# A nanobody against a Bacteroides TlpA family protein

The target is a TlpA family protein disulfide reductase from Bacteroides.

Target sequence: CNSILSLYLSAFHFFVVTLLKQIPANYQNDELIMKIKEVTEKQKATAAGQKFIDFEMLTPDGKPVKLSDYVGKGKVVLVDFWASWCGPCRREMPNIVEAYAKYKGKNFEIVGVSLDQDADKWKDAIKKLNITWPQMSDLKGWQNEGAQLYAVNSIPHTMLVDADGTILARGLHGEALQAKLEEVLNK

Starting nanobody, numbered sequentially rather than by an antibody scheme: QVQLVESGGGLVQTGDSLRLSCAASGRTSSIVFSGWFRQAPGKERELVAAIMHKVDLAYYADFAKGRFTISRDNAKNMLYLRMSSLKPEDTAVYYCAALVFGVSPGRPWLGMYWGQGTQVTVSS

The predicted pose of the binder on its target:
């Protein structure tokens, strides 16, 4: 987990919403204030404990796919926001491949959401990184609709979703991801 | 990124005054709110006072009104909490906090940073 977005948490997030309500009327339409409100609302709506928000994209083969085709269907799902151009994503991918191999048979699925802009680079990376789980993208880079809905501002970023569609955790990587999966899937 | 370091805590007696300081470093121009929280043993961390940097507007929790004053020195990147008429129930670890707003490649984001805390103990 990182220095920021332990989205579960802090009295500080609650009090930030309170402080935003105290803003004088002449600042309510201030561009910065409006953007802070927007980000805060997205973070609150997609925090741990909330239900996932659905979105639709395309598979590498160009077929329509919704996140709800996988999430909320009785399996624990790891949603992985990544891109072929992202060095840290590529370095983390062997850990995700290992997790998939270990847990696939334990009511678990992974869904990749790619912030690629080039379909051929995306498909090549899927092959080279040994990605065998479902993938989707709108090829819009940082304008990716899933990334915008979930306030994803850096990648790699993961979201772990329980069998009923409740978000369990966000931002897990490396050994922290492995530990969380063991906790959730081996009980 | 932003780093916060508190100082000024200590042991004082009921009725005393104390000033807490918080030195901020790093990307301090990106801080949009800063404030003080406290946490007593066995209790949840609670907001004491905060400042909205854009308008320099202060907010105080009810228990702090009339006794505590939050202030900033922007040139020195310092946040202060002057506490007066201290009571034993003010005993807690006091934390400086900052909310940072930034625009990374193409997306706005919020980050929250905490100091390590400074102990305030008020004896009866």

All structures and binding effects here are computed, not measured, and may be mistaken.

## CDR3 and the target's helices

The first step makes the swaps F101->P and G111->L in the binder's CDR3. F101 lies against target L32, K35 and I36, while G111 has no steady partner. Predicted binding is weaker, so the starting sequence remains the working design. The variant cannot be placed reliably; losing the ring, constraining the backbone or crowding the glycine's position could each be responsible.

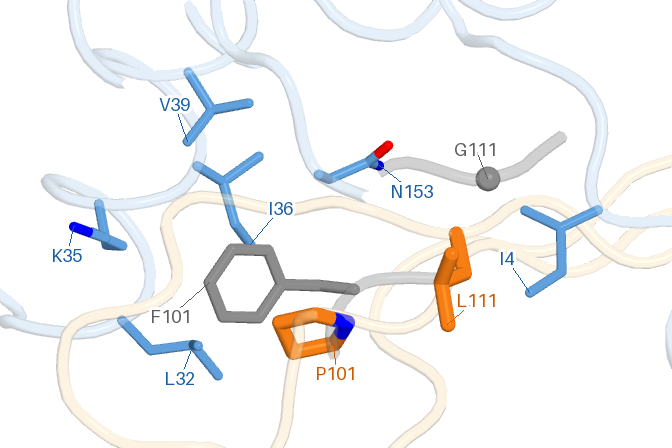
F101->P and G111->L near target L32, K35 and I36, with old side chains gray, new ones orange and target residues blue. Dashes in these pictures mark polar contacts in a single prediction; some don't hold up in repeat predictions, and the text doesn't count them.

Next come A98->T and L110->K. A98 makes no lasting contact, whereas L110 sits on target I36, V39 and T40. The pair is expected to hurt binding and is dropped. No dependable pose emerges, but a charged lysine would plausibly suit this largely nonpolar patch poorly.

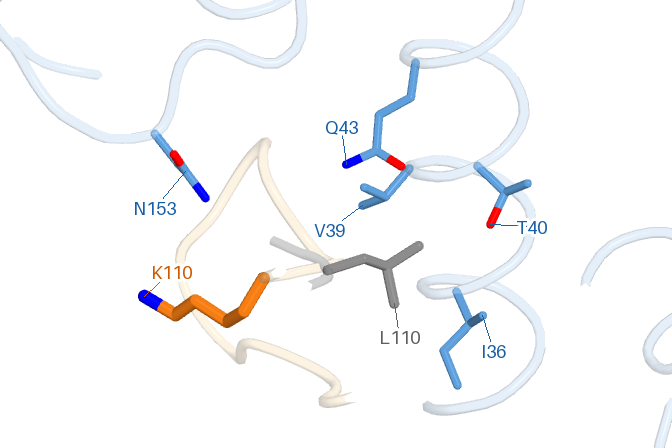
L110->K, overlaid on the earlier pose, by target I36, V39 and T40.

L110->Y changes the same leucine, together with R107->S, whose arginine rests on target W142 and N153. Predicted binding is reduced, and neither swap stays. With the pose uncertain, one can only suggest that tyrosine is too bulky for the leucine's site, or serine too small to cover W142.

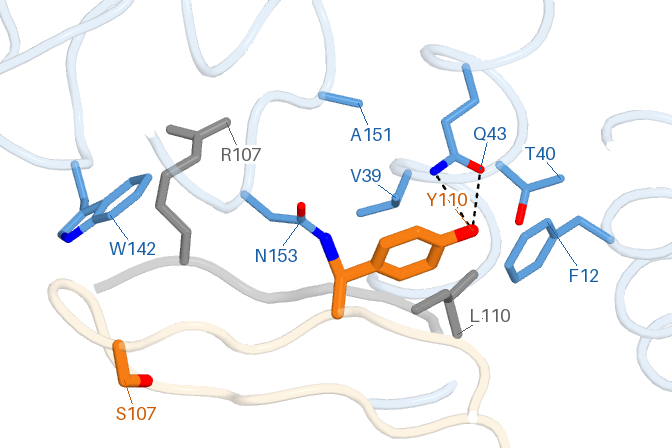
L110->Y and R107->S with target V39, T40, W142 and N153.

The next step combines L99->Y and Y113->F. L99 touches target F12 and V16; Y113 has no regular contact. Predicted binding is essentially unchanged, and the working design stands. Y99 keeps both partners and reaches target I36, but binder L110 loses I36, and binder P108 and W109 also shed contacts. Gains and losses may cancel.

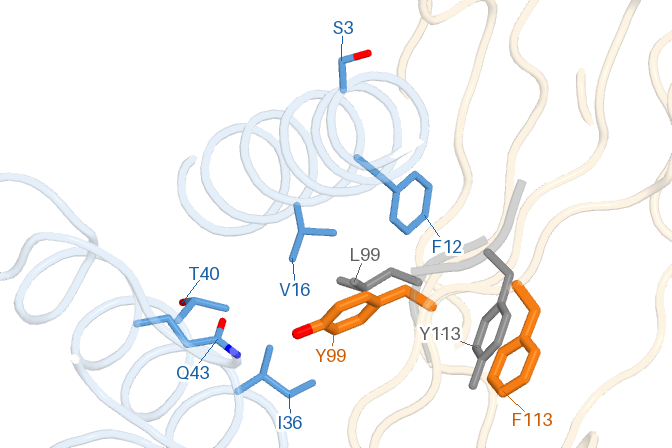
L99->Y and Y113->F with target F12, V16 and I36.

## Across the three CDRs

F33->D in CDR1 comes with P108->A in CDR3. The phenylalanine leans on target L19 and the proline on target V39. Together the swaps are predicted to impair binding, and both are discarded. There is no trustworthy pose to inspect, though burying a carboxylate against leucine is a likely cost.

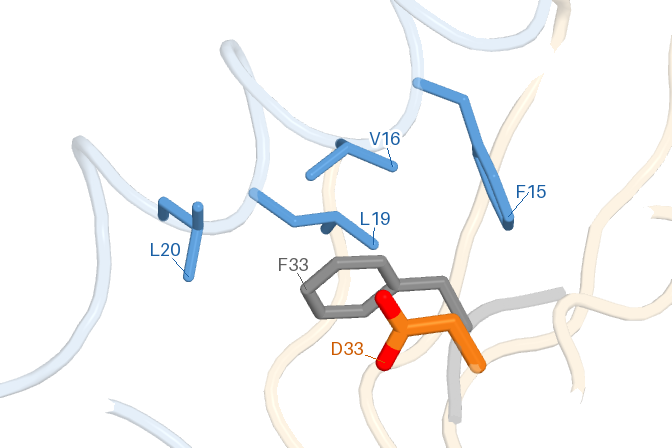
F33->D beside target F15, V16, L19 and L20.

V55->I enlarges a CDR2 residue on target Y27, and G106->L adds a side chain where CDR3 grazes target Q143. The step makes little difference to predicted binding and is not kept. I55 adds target P24, but binder K54 loses Y27 and L106 still only brushes Q143, so the packing seems merely redistributed.

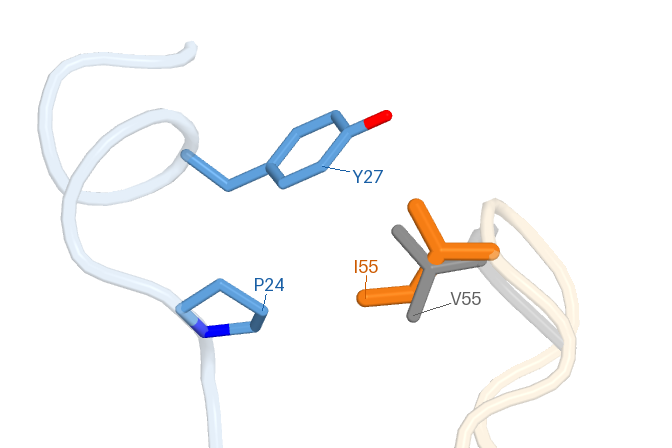
V55->I next to target P24 and Y27.

F101->K and P108->L replace the ring on target L32, K35 and I36 and the proline on target V39. Binding is predicted to weaken, so the working design holds. The variant finds no convincing pose. Lysine would remove a broad hydrophobic face and bring like charge near target K35, though the proline swap may contribute too.

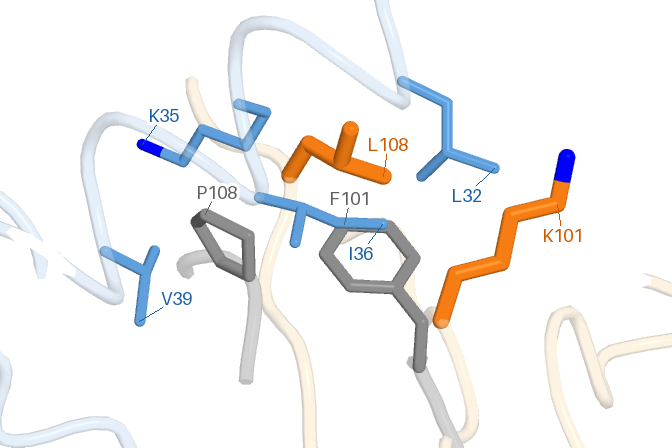
F101->K and P108->L along target L32, K35, I36 and V39.

Y59->W alters a CDR2 residue touching target L19, while G111->H alters a glycine without a stable contact. Predicted binding stays about level, and neither is adopted. W59 spreads over target L19, Q22 and I23, and H111 finds no partner. Binder A50 and L99 lose target L19 and V16 respectively, perhaps offsetting the larger ring.

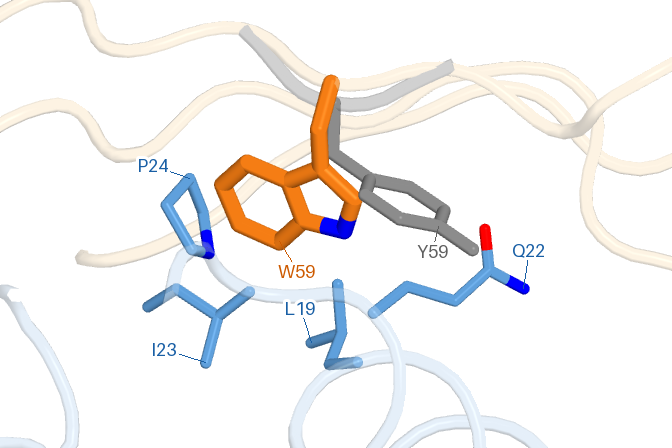
Y59->W, with the old binder overlaid on the new pose, near target L19, Q22 and I23.

## CDR1 and the CDR3 tip

F33->H and R107->K change the binder's contacts with target L19 and with target W142 and N153, respectively. This combination is expected to hurt binding and is set aside. Its geometry is unresolved; histidine may be too polar for the leucine surface, but the lysine's effect cannot be separated.

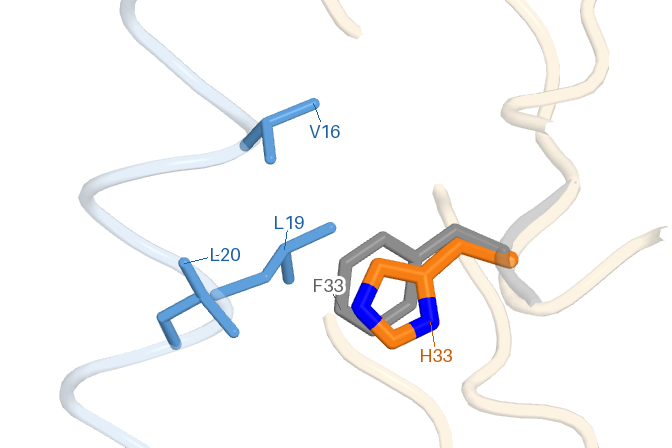
F33->H, overlaid on the earlier pose, by target V16, L19 and L20.

Then V32->F is paired with R107->H. Binder V32 nestles against target L32 and I36, and R107 against target W142 and N153. Predicted binding falls, leaving the working design as it is. No reliable placement results. Phenylalanine might overfill the valine's space, or histidine might fit the target loop poorly.

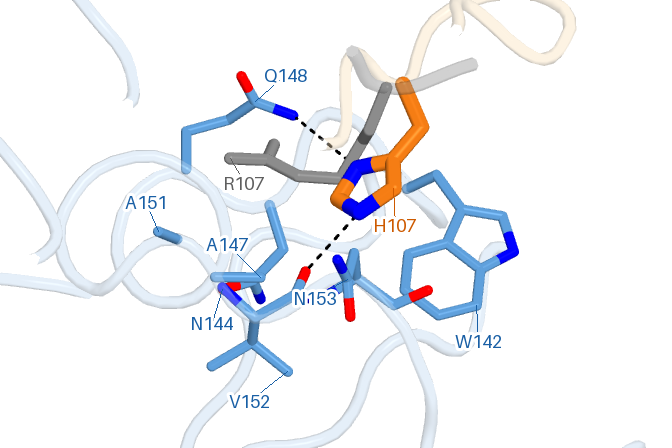
R107->H near target W142, A151, V152 and N153.

F33->Y adds a hydroxyl to the ring on target L19. Alongside it, K54->R replaces a CDR2 lysine that touches target Y27 and forms a salt bridge with target D30. The swaps are predicted to impair binding and are dropped. Without a credible pose the cause is open: the hydroxyl may be buried unpaired, or arginine may distort the salt bridge.

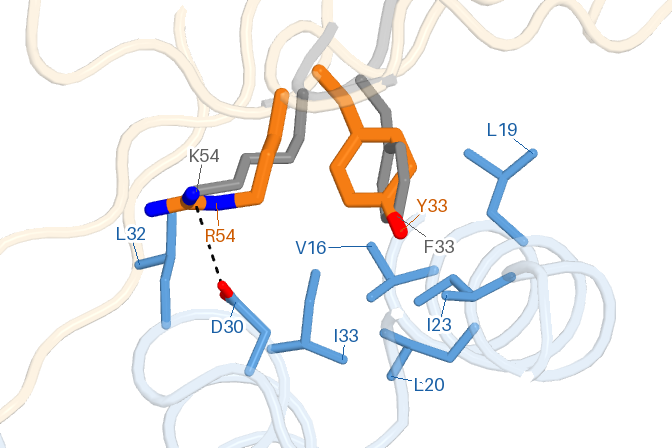
F33->Y and K54->R with target L19, L20 and D30.

R107->V and W109->Y both lie in CDR3, where R107 meets target W142 and N153, and W109 also meets N153. Predicted binding is much stronger, and this becomes the working design. V107 keeps the arginine's partners and adds target A151 and V152, while Y109 stays on N153. Binder P105 gains W142 and the L110 backbone hydrogen-bonds to target Q43, although P108 leaves target V39. A compact, nonpolar valine probably lets the loop seat more closely, but the credit belongs to the pair.

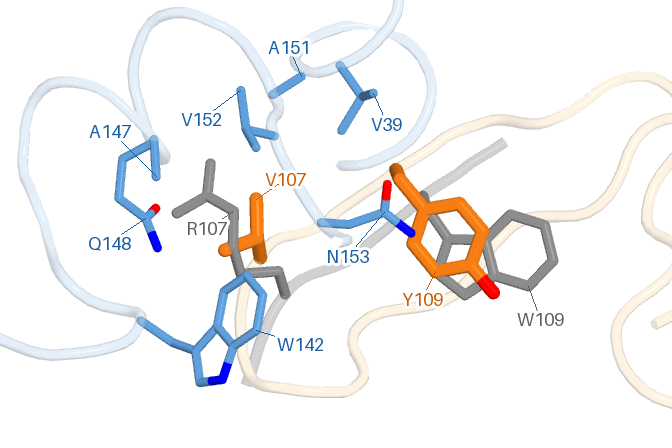
R107->V and W109->Y with target W142, A151, V152 and N153.

On that background come P105->K and Y109->K. P105 contacts target W142 and N153, and Y109 contacts N153. Predicted binding is reduced, so neither lysine is retained. K109 still reaches N153, but K105 only skims W142. Binder V107 loses target A151 and V152, and G106 loses a backbone hydrogen bond to target Q148. The loop appears to loosen, possibly for want of proline's rigidity.

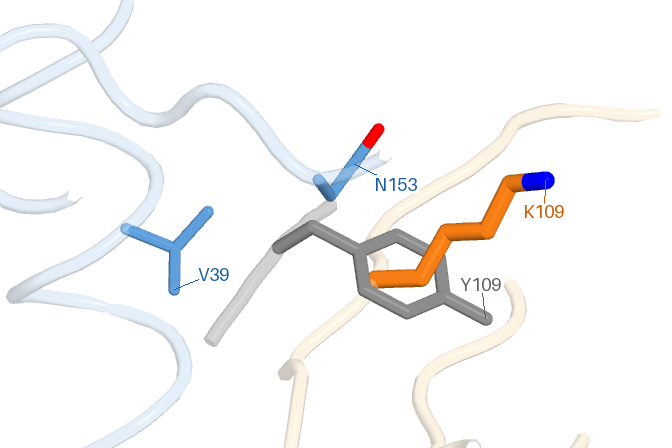
Y109->K near target V39 and N153.

## CDR2 and its neighboring loops

F33->I and M52->T replace binder residues resting on target L19 and I23, respectively. Weaker binding is predicted, and the working design is unaltered. The isoleucine touches target V16 and L19, while T52 gives up I23 and scarcely reaches L19. Binder L57 shifts from target P24 to Q22 and I23. Two smaller side chains probably cover this helix less completely.

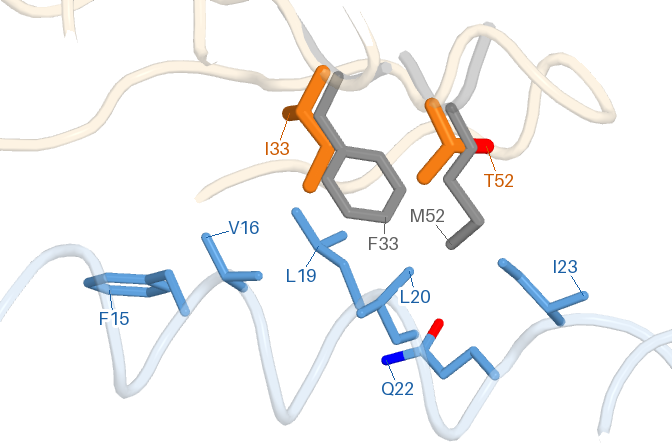
F33->I and M52->T against target V16, L19 and I23.

K54->N removes the charge paired with target D30, and F101->Y modifies the ring on target L32, K35 and I36. Predicted binding is about the same, and the swaps are not carried forward. Y101 preserves the ring's contacts, whereas N54 only brushes target D30 and L32. Either the salt bridge matters little, or new packing, such as binder F33 on target I33, compensates.

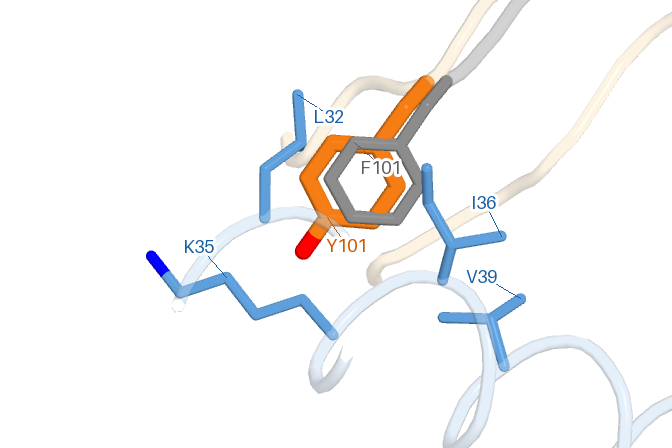
F101->Y beside target L32, K35 and I36.

L57->S shortens a CDR2 residue touching target P24, and S104->Y enlarges a CDR3 residue that just reaches target N153. Predicted binding is improved, and both swaps enter the working design. S57 has no steady contact, Y104 remains marginal at N153, and binder M112 picks up target A11. These contacts do not clearly explain the gain.

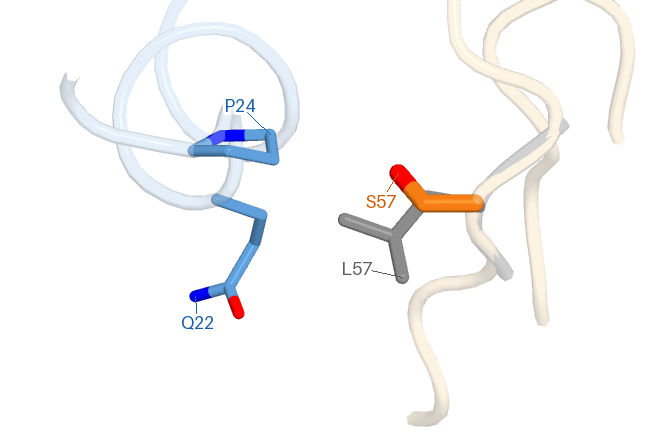
L57->S near target Q22 and P24.

## The whole interface

The best design carries L57->S, S104->Y, R107->V and W109->Y. Its predicted binding is far stronger than the starting nanobody's, and its interface is modelled with moderate confidence.

Final sequence: QVQLVESGGGLVQTGDSLRLSCAASGRTSSIVFSGWFRQAPGKERELVAAIMHKVDSAYYADFAKGRFTISRDNAKNMLYLRMSSLKPEDTAVYYCAALVFGVYPGVPYLGMYWGQGTQVTVSS

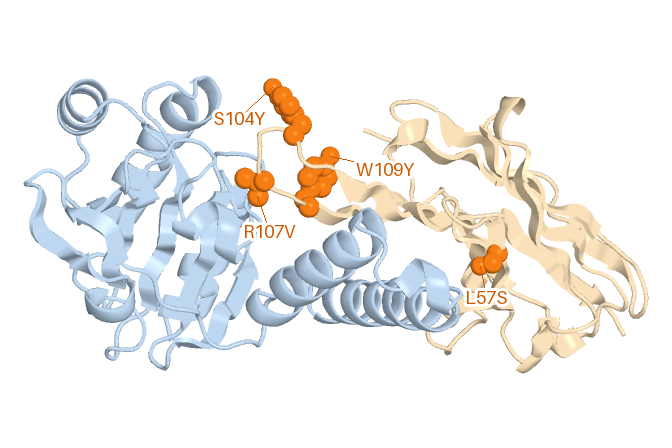
The final complex, with the target pale blue, the binder pale orange and side chains that differ from the start as orange spheres.

The predictions favor hydrophobic cover for the target's helices. Binder F33, M52, Y59, L99 and M112, with framework F37 and L47, cover the stretch from target A11 to I23. Binder V32, F101 and L110 cover target L32 to T40. The preferred binder residues appear to be phenylalanine at 33, an aromatic ring at 101 and leucine at 110, while 54, 55, 59 and 99 tolerate some change.

Around target W142 and A151 to N153, the predictions favor a closely seated CDR3, with proline at 105, a small hydrophobe at 107 alongside tyrosine at 109, and backbone hydrogen bonds from G106 and L110. They also favor serine at 57 together with tyrosine at 104. Although every swap is judged as part of a pair, the pattern argues against putting charge on the nonpolar patches, lysines at 105 and 109, or large rings at binder positions 32 and 110.